Researcher: A phenylalanine juts from a late helix of the target, an alpha/beta fold hydrolase from a Gammaproteobacteria bacterium. How does our three-helix minibinder sit against it?

The target sequence is MDTVILVHGLYMTGVELGFLRRRLRQVHGFRTRIFRYRSVGASLAENAERLQAFVAGSEGPRVHLLGHSLGGVLLVQMLQASPPGSAGRVVCLGSPLRGSSLARAYTRVPLGRHLVGRSMADASADGALPAWRGERELGIIAGSSPVGFGTLIGAVSGPSDGTVSVAETRLPGATDHLVLPVCHLSMLFSPQVADQAACFFREGHFQREGRDAA

The starting binder is QEISEEEAKRILALEALLMLYGIINGDSDDDDDDEEKDDAIFVSLLRRASGSGGPVGDALKYMESLQ

In silico complex, binder last:
């Protein structure tokens, strides 16, 4: 039985991952675990170190990783710096792997800098990752329904999930990239997102319609 | 695929409620994994934000069906 570790975003607790956790377990037969971390009070490097240990301590023939928003940034950081030896694939959901326009907008003012938290500030200050160079196959799901706080305050431009633009999710070297009509939060409640992540974990690609005899 | 203005408000409200819950309950790395407790919290927040149909309402129906 393969395991999927789910990693929450900024200010979240993992409660919001309940739909994904249940569907991955009940429909797709994965063991599921949630990694909880201090997204505000701890640095990206501190959280990556804890995540590495958590993944290394997890059971199963494959240990897959699923990150939402900042959680995907944390996963990629850990895997490029200190990858655990276990086999498995990685899916990032709405993760600003190329950097976050919304986070940068907040860090330009004193109160905003404190609201972004240490992990997200670290990710924004170091700039965008140039490419994915990890050994695991990386799948990326971006949202194109622009409902989110980034759109609300005018801090995100171009196709987006309302918080993270499609462009901000593209990391050269990723195995597959899929855009779905979901917003930053609603992607966590989408059966299609859950099923596509499961497909990527099992097969190393997303499912696309178009292989019929037409 | 088009999200109505009302559903957009529900999604934003739910996101705000989830973030507020995280702020109030602390920035924590506690590994106390109580799925039933977490699901009950999630259902409560979905109910506060839900209306008829849409992604929030559908998620609420799914989570309630797991009881």
């Amino acid at each position: 039985m393969d395991t999927v570790i789910l990693v929450h975003g900024l200010y979240m607790t993992g409660v919001e991952l309940g739909f994904l956790r249940r569907r991955l377990r009940q429909v797709h037969g994965f063991r599921t675990r949630i990694f909880r971390y201090r997204s505000v009070g701890a640095s990206l490097a501190e959280n990556a170190e804890r995540l590495q240990a958590f993944v290394a301590g997890s059971e199963g023939p494959r240990v897959h990783l699923l990150g939402h928003s900042l959680g995907g940034v944390l996963l990629v950081q850990m895997l490029q710096a200190s990858p655990p030896g276990s086999a498995g694939r990685v899916v990032c959901l709405g993760s600003p792997l190329r950097g976050s326009s919304l986070a940068r907008a907040y860090t330009r003012v004193p109160l905003g800098r404190h609201l972004v938290g240490r992990s997200m500030a670290d990710a924004s200050a170091d700039g965008a990752l140039p490419a994915w160079r990890g050994e695991r196959e990386l799948g990326i799901i971006a949202g194109s329904s622009p409902v989110g706080f980034g759109t609300l305050i005018g801090a995100v431009s171009g196709p987006s999930d309302g918080t993270v633009s499609v462009a901000e999710t593209r990391l050269p070297g990723a195995t597959d990239h899929l855009v779905l009509p979901v917003c930053h939060l609603s992607m966590l409640f989408s059966p299609q997102v859950a099923d596509q992540a499961a497909c990527f974990f099992r097969e190393g690609h997303f499912q696309r319609e178009g292989r019929d005899a037409a | 695929q088009e999200i109505s203005e009302e559903e957009a408000k529900r999604i934003l409200a739910l996101e705000a409620l989830l973030m507020l819950y995280g702020i109030i309950n602390g920035d924590s790395d506690d590994d106390d994994d109580d799925e039933e407790k977490d699901d009950a919290i999630f259902v409560s927040l979905l109910r506060r934000a839900s209306g008829s149909g849409g992604p929030v309402g559908d998620a609420l129906k799914y989570m309630e069906s797991l009881q």

Modeller: That ring is the target's Phe189. The binder's first helix lies along it and target Leu185, running from target Val147 to Tyr11. An acidic binder loop and the second helix face several target arginines, while the third helix covers target Phe19 and Arg22. Every structure and outcome here is a computed view of the interface, not a laboratory measurement.

Researcher: Taking the starting binder as the incumbent, the design to beat, what does glutamate in place of Leu14 do?

Modeller: It brings a large predicted loss. Leu14, in the first helix, rests on target Leu185 and Phe189, whereas glutamate only grazes Leu185. A charged group is probably a poor substitute for hydrocarbon against these two nonpolar side chains.

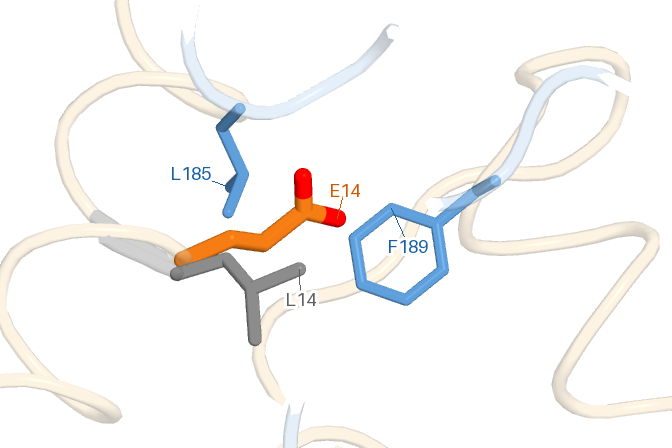
Glutamate in place of Leu14 by target Leu185 and Phe189, with the old side chain gray, the new one orange and target residues blue. In every panel, a dashed line is a polar contact in that particular model; only those that persist from model to model count as bonds in the text.

Researcher: And threonine in place of Leu66, in the third helix?

Modeller: Computed binding goes up, and this mutant becomes the incumbent. Leucine simply lies against target Arg22. Threonine hydrogen-bonds to it, and its backbone bonds to target Gln26. Binder Met63 gains a backbone bond to that arginine too, although binder Glu35 loses its salt bridge there. A small polar residue seems to suit this polar edge.

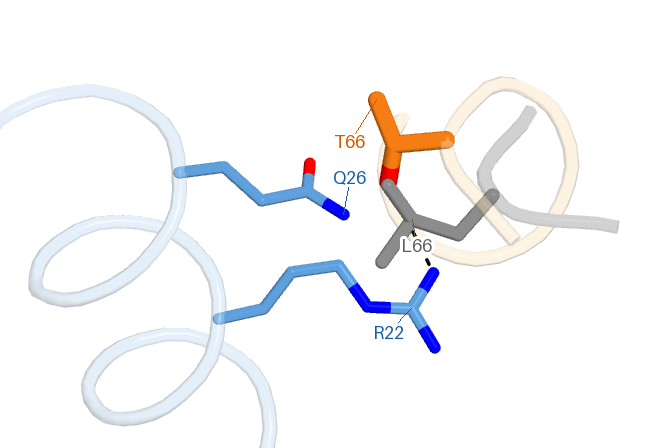
Threonine in place of Leu66, with target Arg22 and Gln26.

Researcher: Next door, what about methionine in place of Gln67?

Modeller: The prediction is essentially level, so glutamine stays. Either terminal residue only brushes target Arg22. Binder Thr66 loses its side-chain hydrogen bond to that arginine without evident cost, so that bond alone may not explain threonine's advantage.

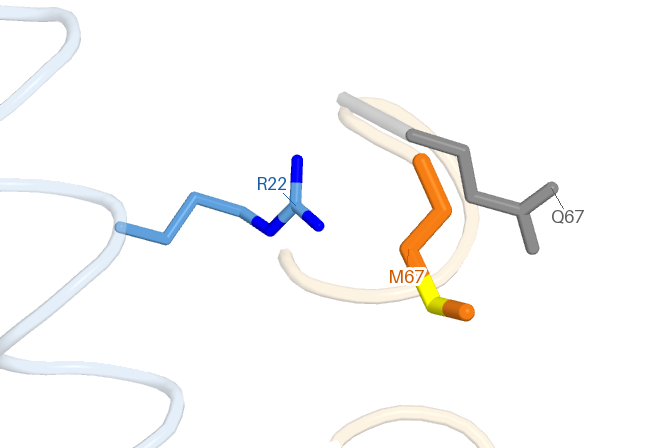
Methionine in place of Gln67, beside target Arg22.

Researcher: Suppose we combine valine in place of Ala8, isoleucine in place of Gly22 and glycine in place of Ala59.

Modeller: That mutant is far less likely to bind, by the model. Valine keeps alanine's contact with target Val147. Isoleucine presses on target Tyr11, Met12 and Thr13, but binder Met19 and Ile23 lose their contacts with Met12 and Tyr11 respectively. Glycine nearly lets go of target Phe189. Crowding in the first helix or a loosened third helix could be responsible; the replacements cannot be separated.

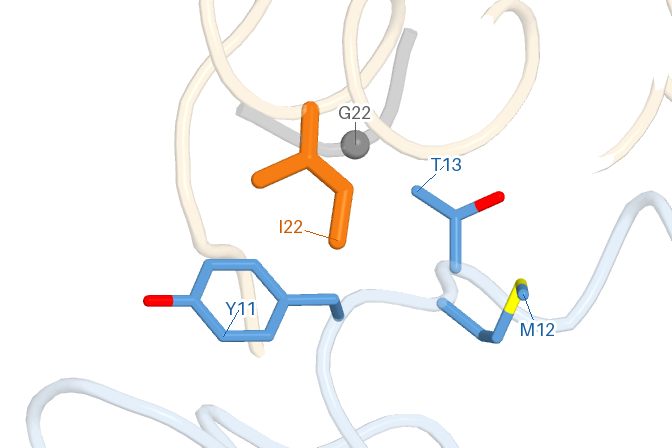
Isoleucine in place of Gly22, with target Tyr11, Met12 and Thr13.

Researcher: How about aspartate in place of Ser28, with tryptophan in place of both Phe42 and Met63?

Modeller: Computed binding falls steeply. Loop position 28 is marginal either way. At 42, in the second helix, tryptophan loses phenylalanine's contacts with target Gly18 and Phe19. At 63 it also loses target Phe19, along with the backbone bond to target Arg22. Two big rings may not fit against this target helix, though neither is tested alone.

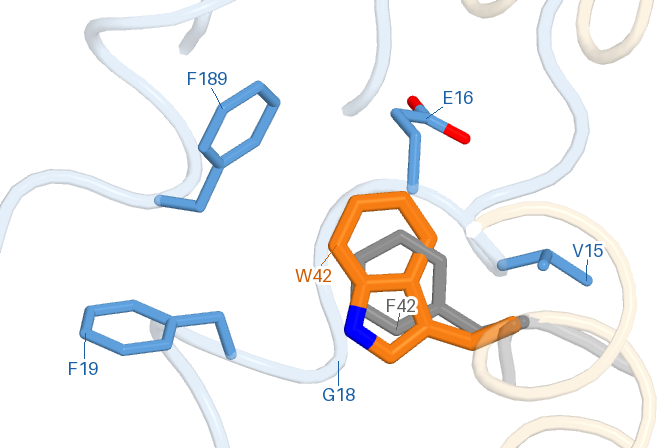
Tryptophan in place of Phe42, with target Val15, Glu16, Gly18, Phe19 and Phe189.

Researcher: What happens with glutamate in place of Asp32, in the acidic loop?

Modeller: There is no clear predicted change. Aspartate skims target Arg36, and with glutamate the backbone hydrogen-bonds to it. The charge is the same, and the extra bond earns no place in the incumbent.

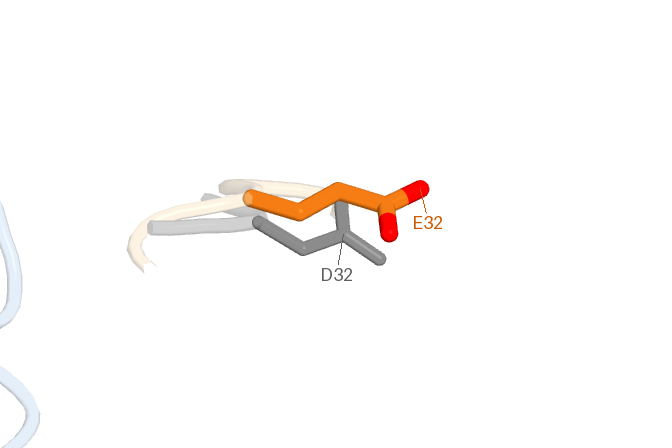
Glutamate in place of Asp32, with no target residue near enough to draw.

Researcher: Take tyrosine in place of Ile3, alanine in place of Gly22 and phenylalanine in place of Tyr62.

Modeller: This is a predicted gain, and all three pass into the incumbent. Ile3, ahead of the first helix, touches target Val147. Tyrosine instead spreads over target Ser145, Val182, Cys183 and Ser186, hydrogen-bonding to the last. Ala22 settles on target Met12, where glycine offers no side chain, and alanine generally favors a helix. Phe62 keeps target Phe19 and Arg22 and adds Arg23. Binder Pro55 and Val56 also reach target Phe189. Each change is plausible, but the credit belongs to the set.

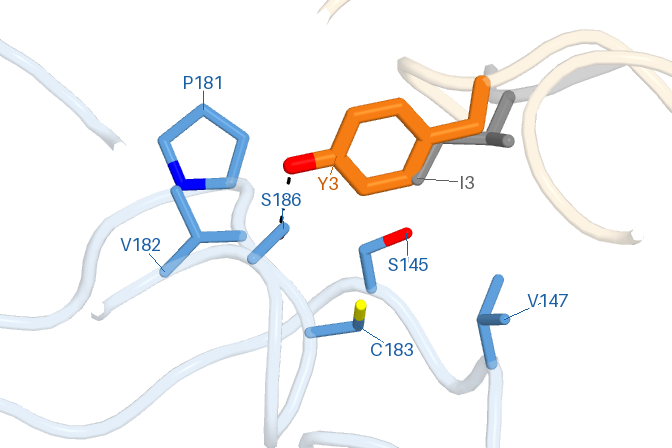
Tyrosine in place of Ile3, with target Ser145, Val147, Pro181, Val182, Cys183 and Ser186.

Researcher: What of serine in place of Gln1, glutamine in place of Ala8 and methionine in place of Leu12?

Modeller: Computed binding holds steady, and none is kept. Position 1 has no lasting contact either way. In the first helix, Gln8 still meets target Val147, and Met12 still covers target Val147 and Gly148. That target loop seems to accept different side chains.

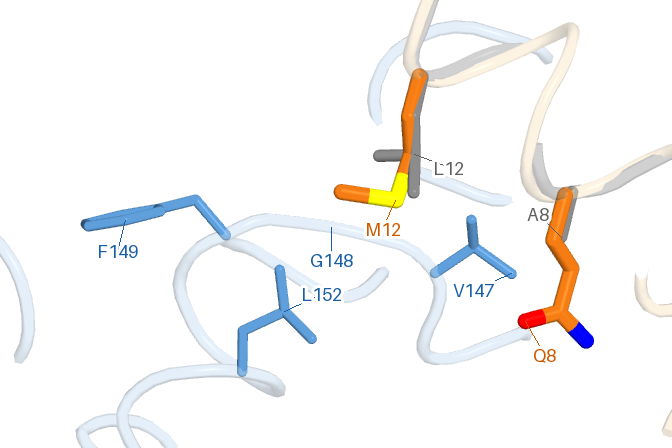
Methionine in place of Leu12 and glutamine in place of Ala8, with target Val147, Gly148, Phe149 and Leu152.

Researcher: And valine in place of Ser28?

Modeller: The mutant is about as likely to bind, by the model, so serine remains. Both residues only skirt target Arg36, Tyr37 and Arg38, presumably too lightly for their chemistry to matter.

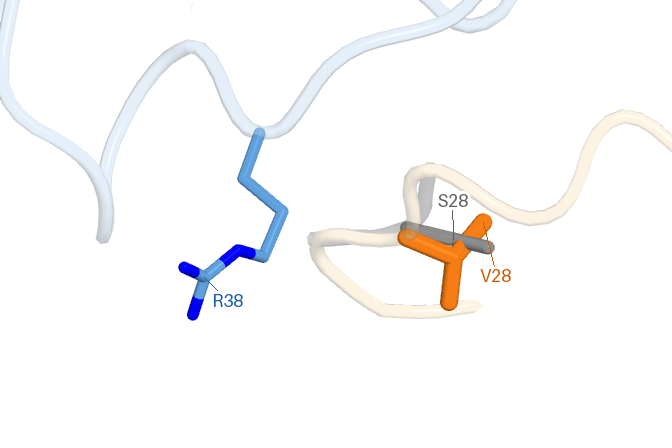
Valine in place of Ser28, near target Arg38.

Researcher: Consider methionine in place of Leu12, glutamate in place of Leu20 and leucine in place of Phe42.

Modeller: The prediction shows neither gain nor loss, leaving the incumbent as it is. Binder Met12 keeps target Val147 but drops Gly148. Leu42 gives up target Glu16 and Phe19 and picks up Phe189. Position 20 has no steady target contact before or after, which may be why glutamate is tolerated here, unlike at 14 in the same helix.

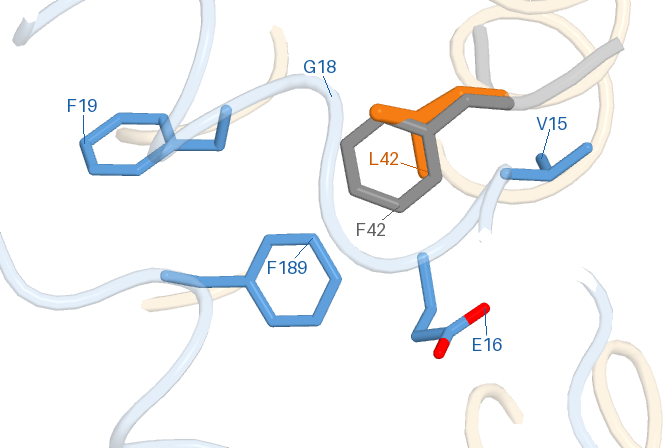
Leucine in place of Phe42, with target Val15, Glu16, Gly18, Phe19 and Phe189.

Researcher: What about alanine in place of both Glu2 and Asp29, plus glutamate in place of Asp32?

Modeller: Computed binding stays about the same, and nothing carries forward. Asp29 lies against target Tyr37, Arg38 and Arg50, with a salt bridge and a backbone bond to Arg50. Alanine retains only the tyrosine contact. Ala2 grazes target Ser145, and Glu32 again makes its backbone bond to target Arg36. Either the bridge matters little or the other replacements compensate.

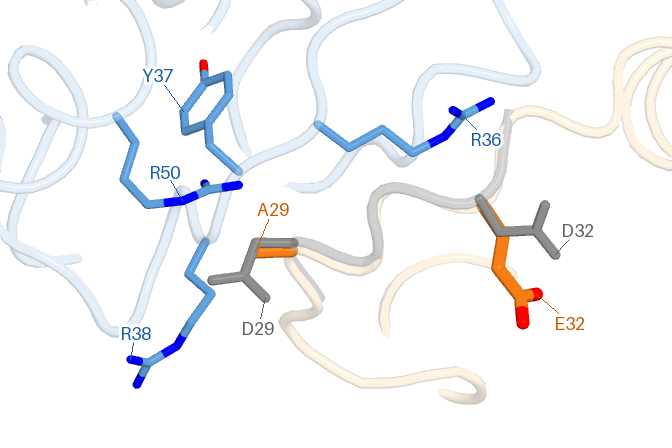
Alanine in place of Asp29 and glutamate in place of Asp32, with target Arg36, Tyr37, Arg38 and Arg50.

Researcher: Then what does serine in place of Asp29 do alone?

Modeller: It is neutral in the prediction and is not adopted. Serine loses the bridge to target Arg50 and only brushes the surrounding residues. With nothing else replaced, this suggests the bridge is dispensable, perhaps because water competes well for charges on a loop.

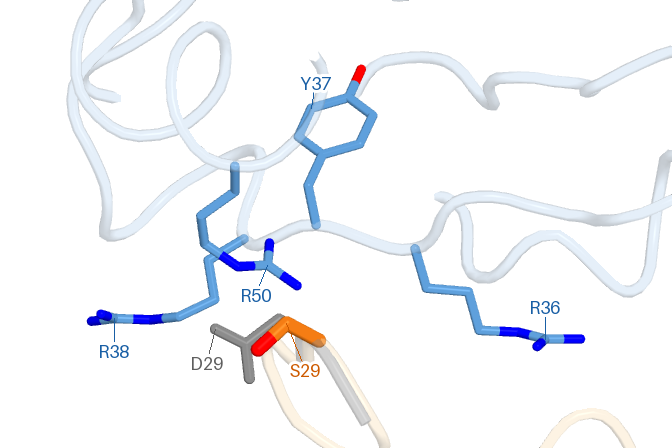
Serine in place of Asp29, with target Arg36, Tyr37, Arg38 and Arg50.

Researcher: And alanine in place of both Glu2 and Asp29, together with methionine in place of Gln67?

Modeller: Computed binding hardly moves, so the incumbent stands. Ala2 now touches target Pro181, Ala29 keeps only target Tyr37, and Met67 remains at the fringe of target Arg22. Binder Met63 and Thr66 each lose a hydrogen bond to that arginine, again suggesting that these peripheral bonds count for little individually.

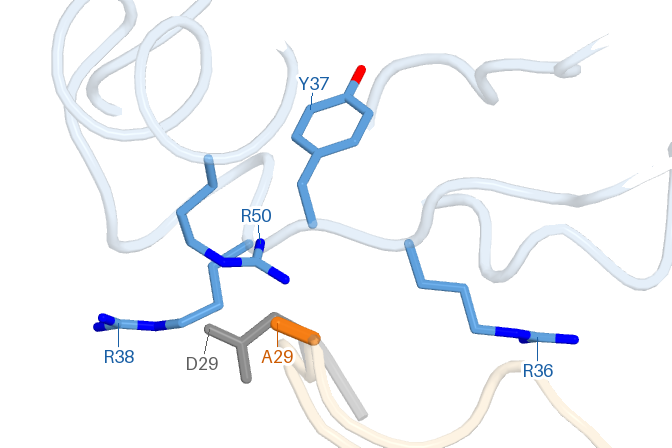
Alanine in place of Asp29, with target Arg36, Tyr37, Arg38 and Arg50.

Researcher: How does a mutant fare with tyrosine in place of Ile11, lysine in place of Glu15 and glutamate in place of Asp27?

Modeller: It suffers a heavy predicted loss. Tyr11 keeps target Cys183 but trades Leu185 for Ser186 and Phe189. Lys15 leaves target Leu185 for Met12, and binder Leu18 loses that leucine too. In the loop, Glu27 preserves aspartate's hydrogen bonds to the backbone of target Ser39, Val40 and Gly41, but not its salt bridge to target Arg38. Uncovering Leu185 is a likely cause, though no single replacement can be blamed.

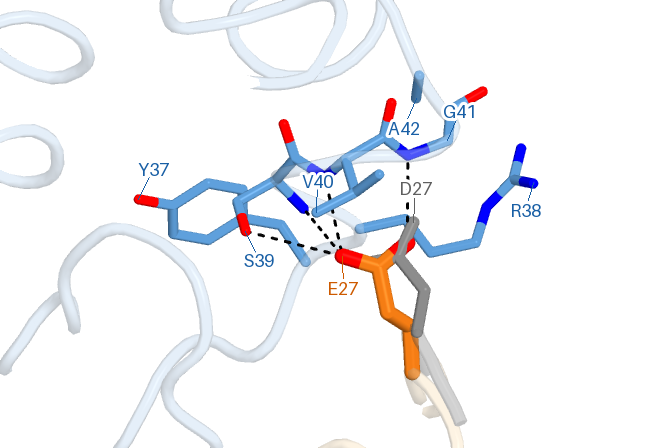
Glutamate in place of Asp27, with target Tyr37, Arg38, Ser39, Val40, Gly41 and Ala42.

Researcher: What does leucine in place of Phe42 do by itself?

Modeller: The model finds binding about equally likely, and phenylalanine stays. Leucine keeps target Gly18, loses Val15, Glu16 and Phe19, and reaches Phe189. Binder Ala59 takes up target Phe19, while binder Leu46 meets Phe189 as Pro55 and Val56 leave it. The nonpolar neighbors appear to rearrange enough to compensate.

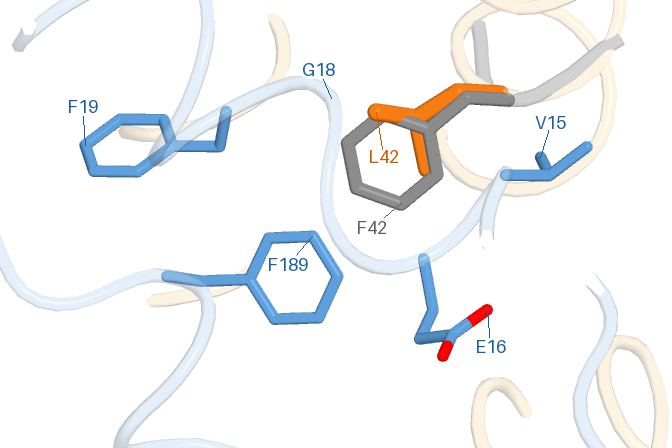
Leucine in place of Phe42, beside target Val15, Glu16, Gly18, Phe19 and Phe189.

Researcher: And alanine in place of Ser50?

Modeller: Predicted binding is practically unchanged, so it is not kept. This position lies in the loop between the second and third helices, where neither residue makes steady contact with the target.

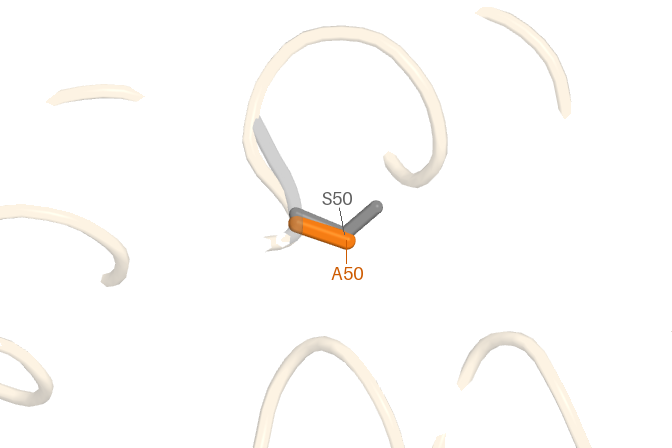
Alanine in place of Ser50, with no target residue close enough to show.

Researcher: What about glutamate in place of Asp38, isoleucine in place of Phe42 and lysine in place of Phe62?

Modeller: Computed binding goes down sharply. Glu38 keeps target Val15 and the bridge to Arg36, and adds a bridge to Arg21. Ile42 keeps target Val15 and gains Phe189, but loses Glu16, Gly18 and Phe19. Lys62 holds target Phe19 but leaves Arg22 and Arg23 for Pro191, and binder Thr66 loses its bond to target Gln26. Since leucine is tolerated at 42, repulsion between lysine and the arginines is a reasonable suspect, though isoleucine's branching could also matter.

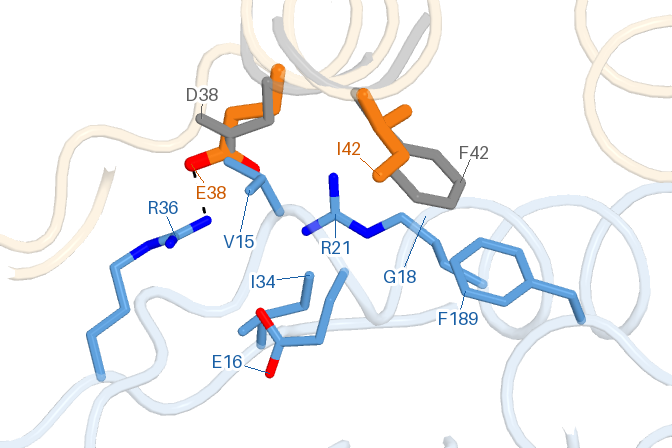
Isoleucine in place of Phe42 and glutamate in place of Asp38, with target Val15, Glu16, Gly18, Arg21, Ile34, Arg36 and Phe189.

Researcher: And serine in place of Gln1 on its own?

Modeller: It makes no real difference to computed binding, and glutamine remains. Neither residue at this free end stays in touch with the target.

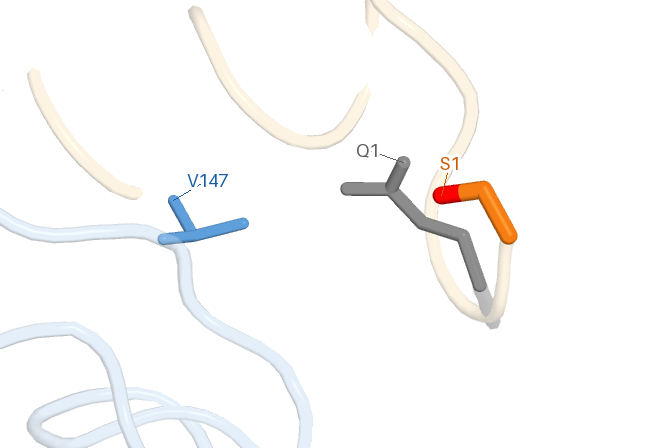
Serine in place of Gln1, with target Val147.

Researcher: Which design comes out best overall?

Modeller: The one carrying Tyr3, Ala22, Phe62 and Thr66. By the model it is more likely to bind than the starting binder, and its predicted interface is confident.

Its sequence is QEYSEEEAKRILALEALLMLYAIINGDSDDDDDDEEKDDAIFVSLLRRASGSGGPVGDALKFMESTQ

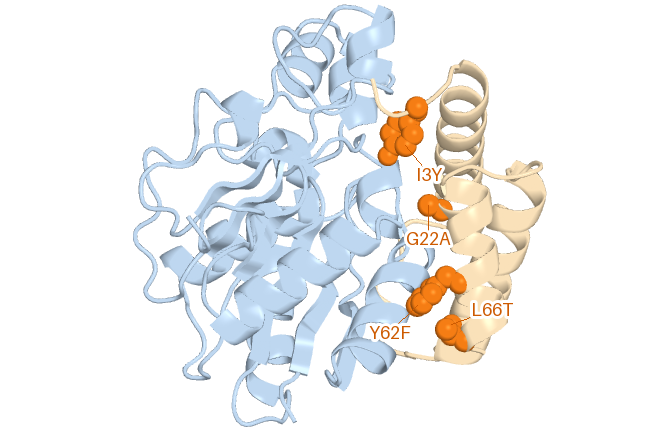
The final complex, with the target pale blue, the binder pale orange and side chains that differ from the start as orange spheres.

Researcher: So what does this target want from a binder?

Modeller: The predictions favor nonpolar cover for target Leu185 and Phe189, supplied by binder Ile11, Leu14, Leu18, Pro55, Val56 and Ala59, with the clearest evidence for Leu14. They accept phenylalanine or leucine at binder 42, and favor a small polar residue at 66, by target Arg22 and Gln26. As a set, they favor tyrosine at 3 by target Ser186, alanine at 22 on target Met12, and phenylalanine at 62 on target Phe19. Binder Asp27 grips the target backbone, and Asp33, Glu35, Asp38 and Asp39 pair with target arginines, although the bridge from Asp29 appears optional.

Above all, the predictions argue against a negative charge at binder 14. With less certainty, because these replacements come in groups, they discourage extra bulk at 11, 42 and 63, a large branched residue at 22, glycine at 59, and lysine at 15 or 62.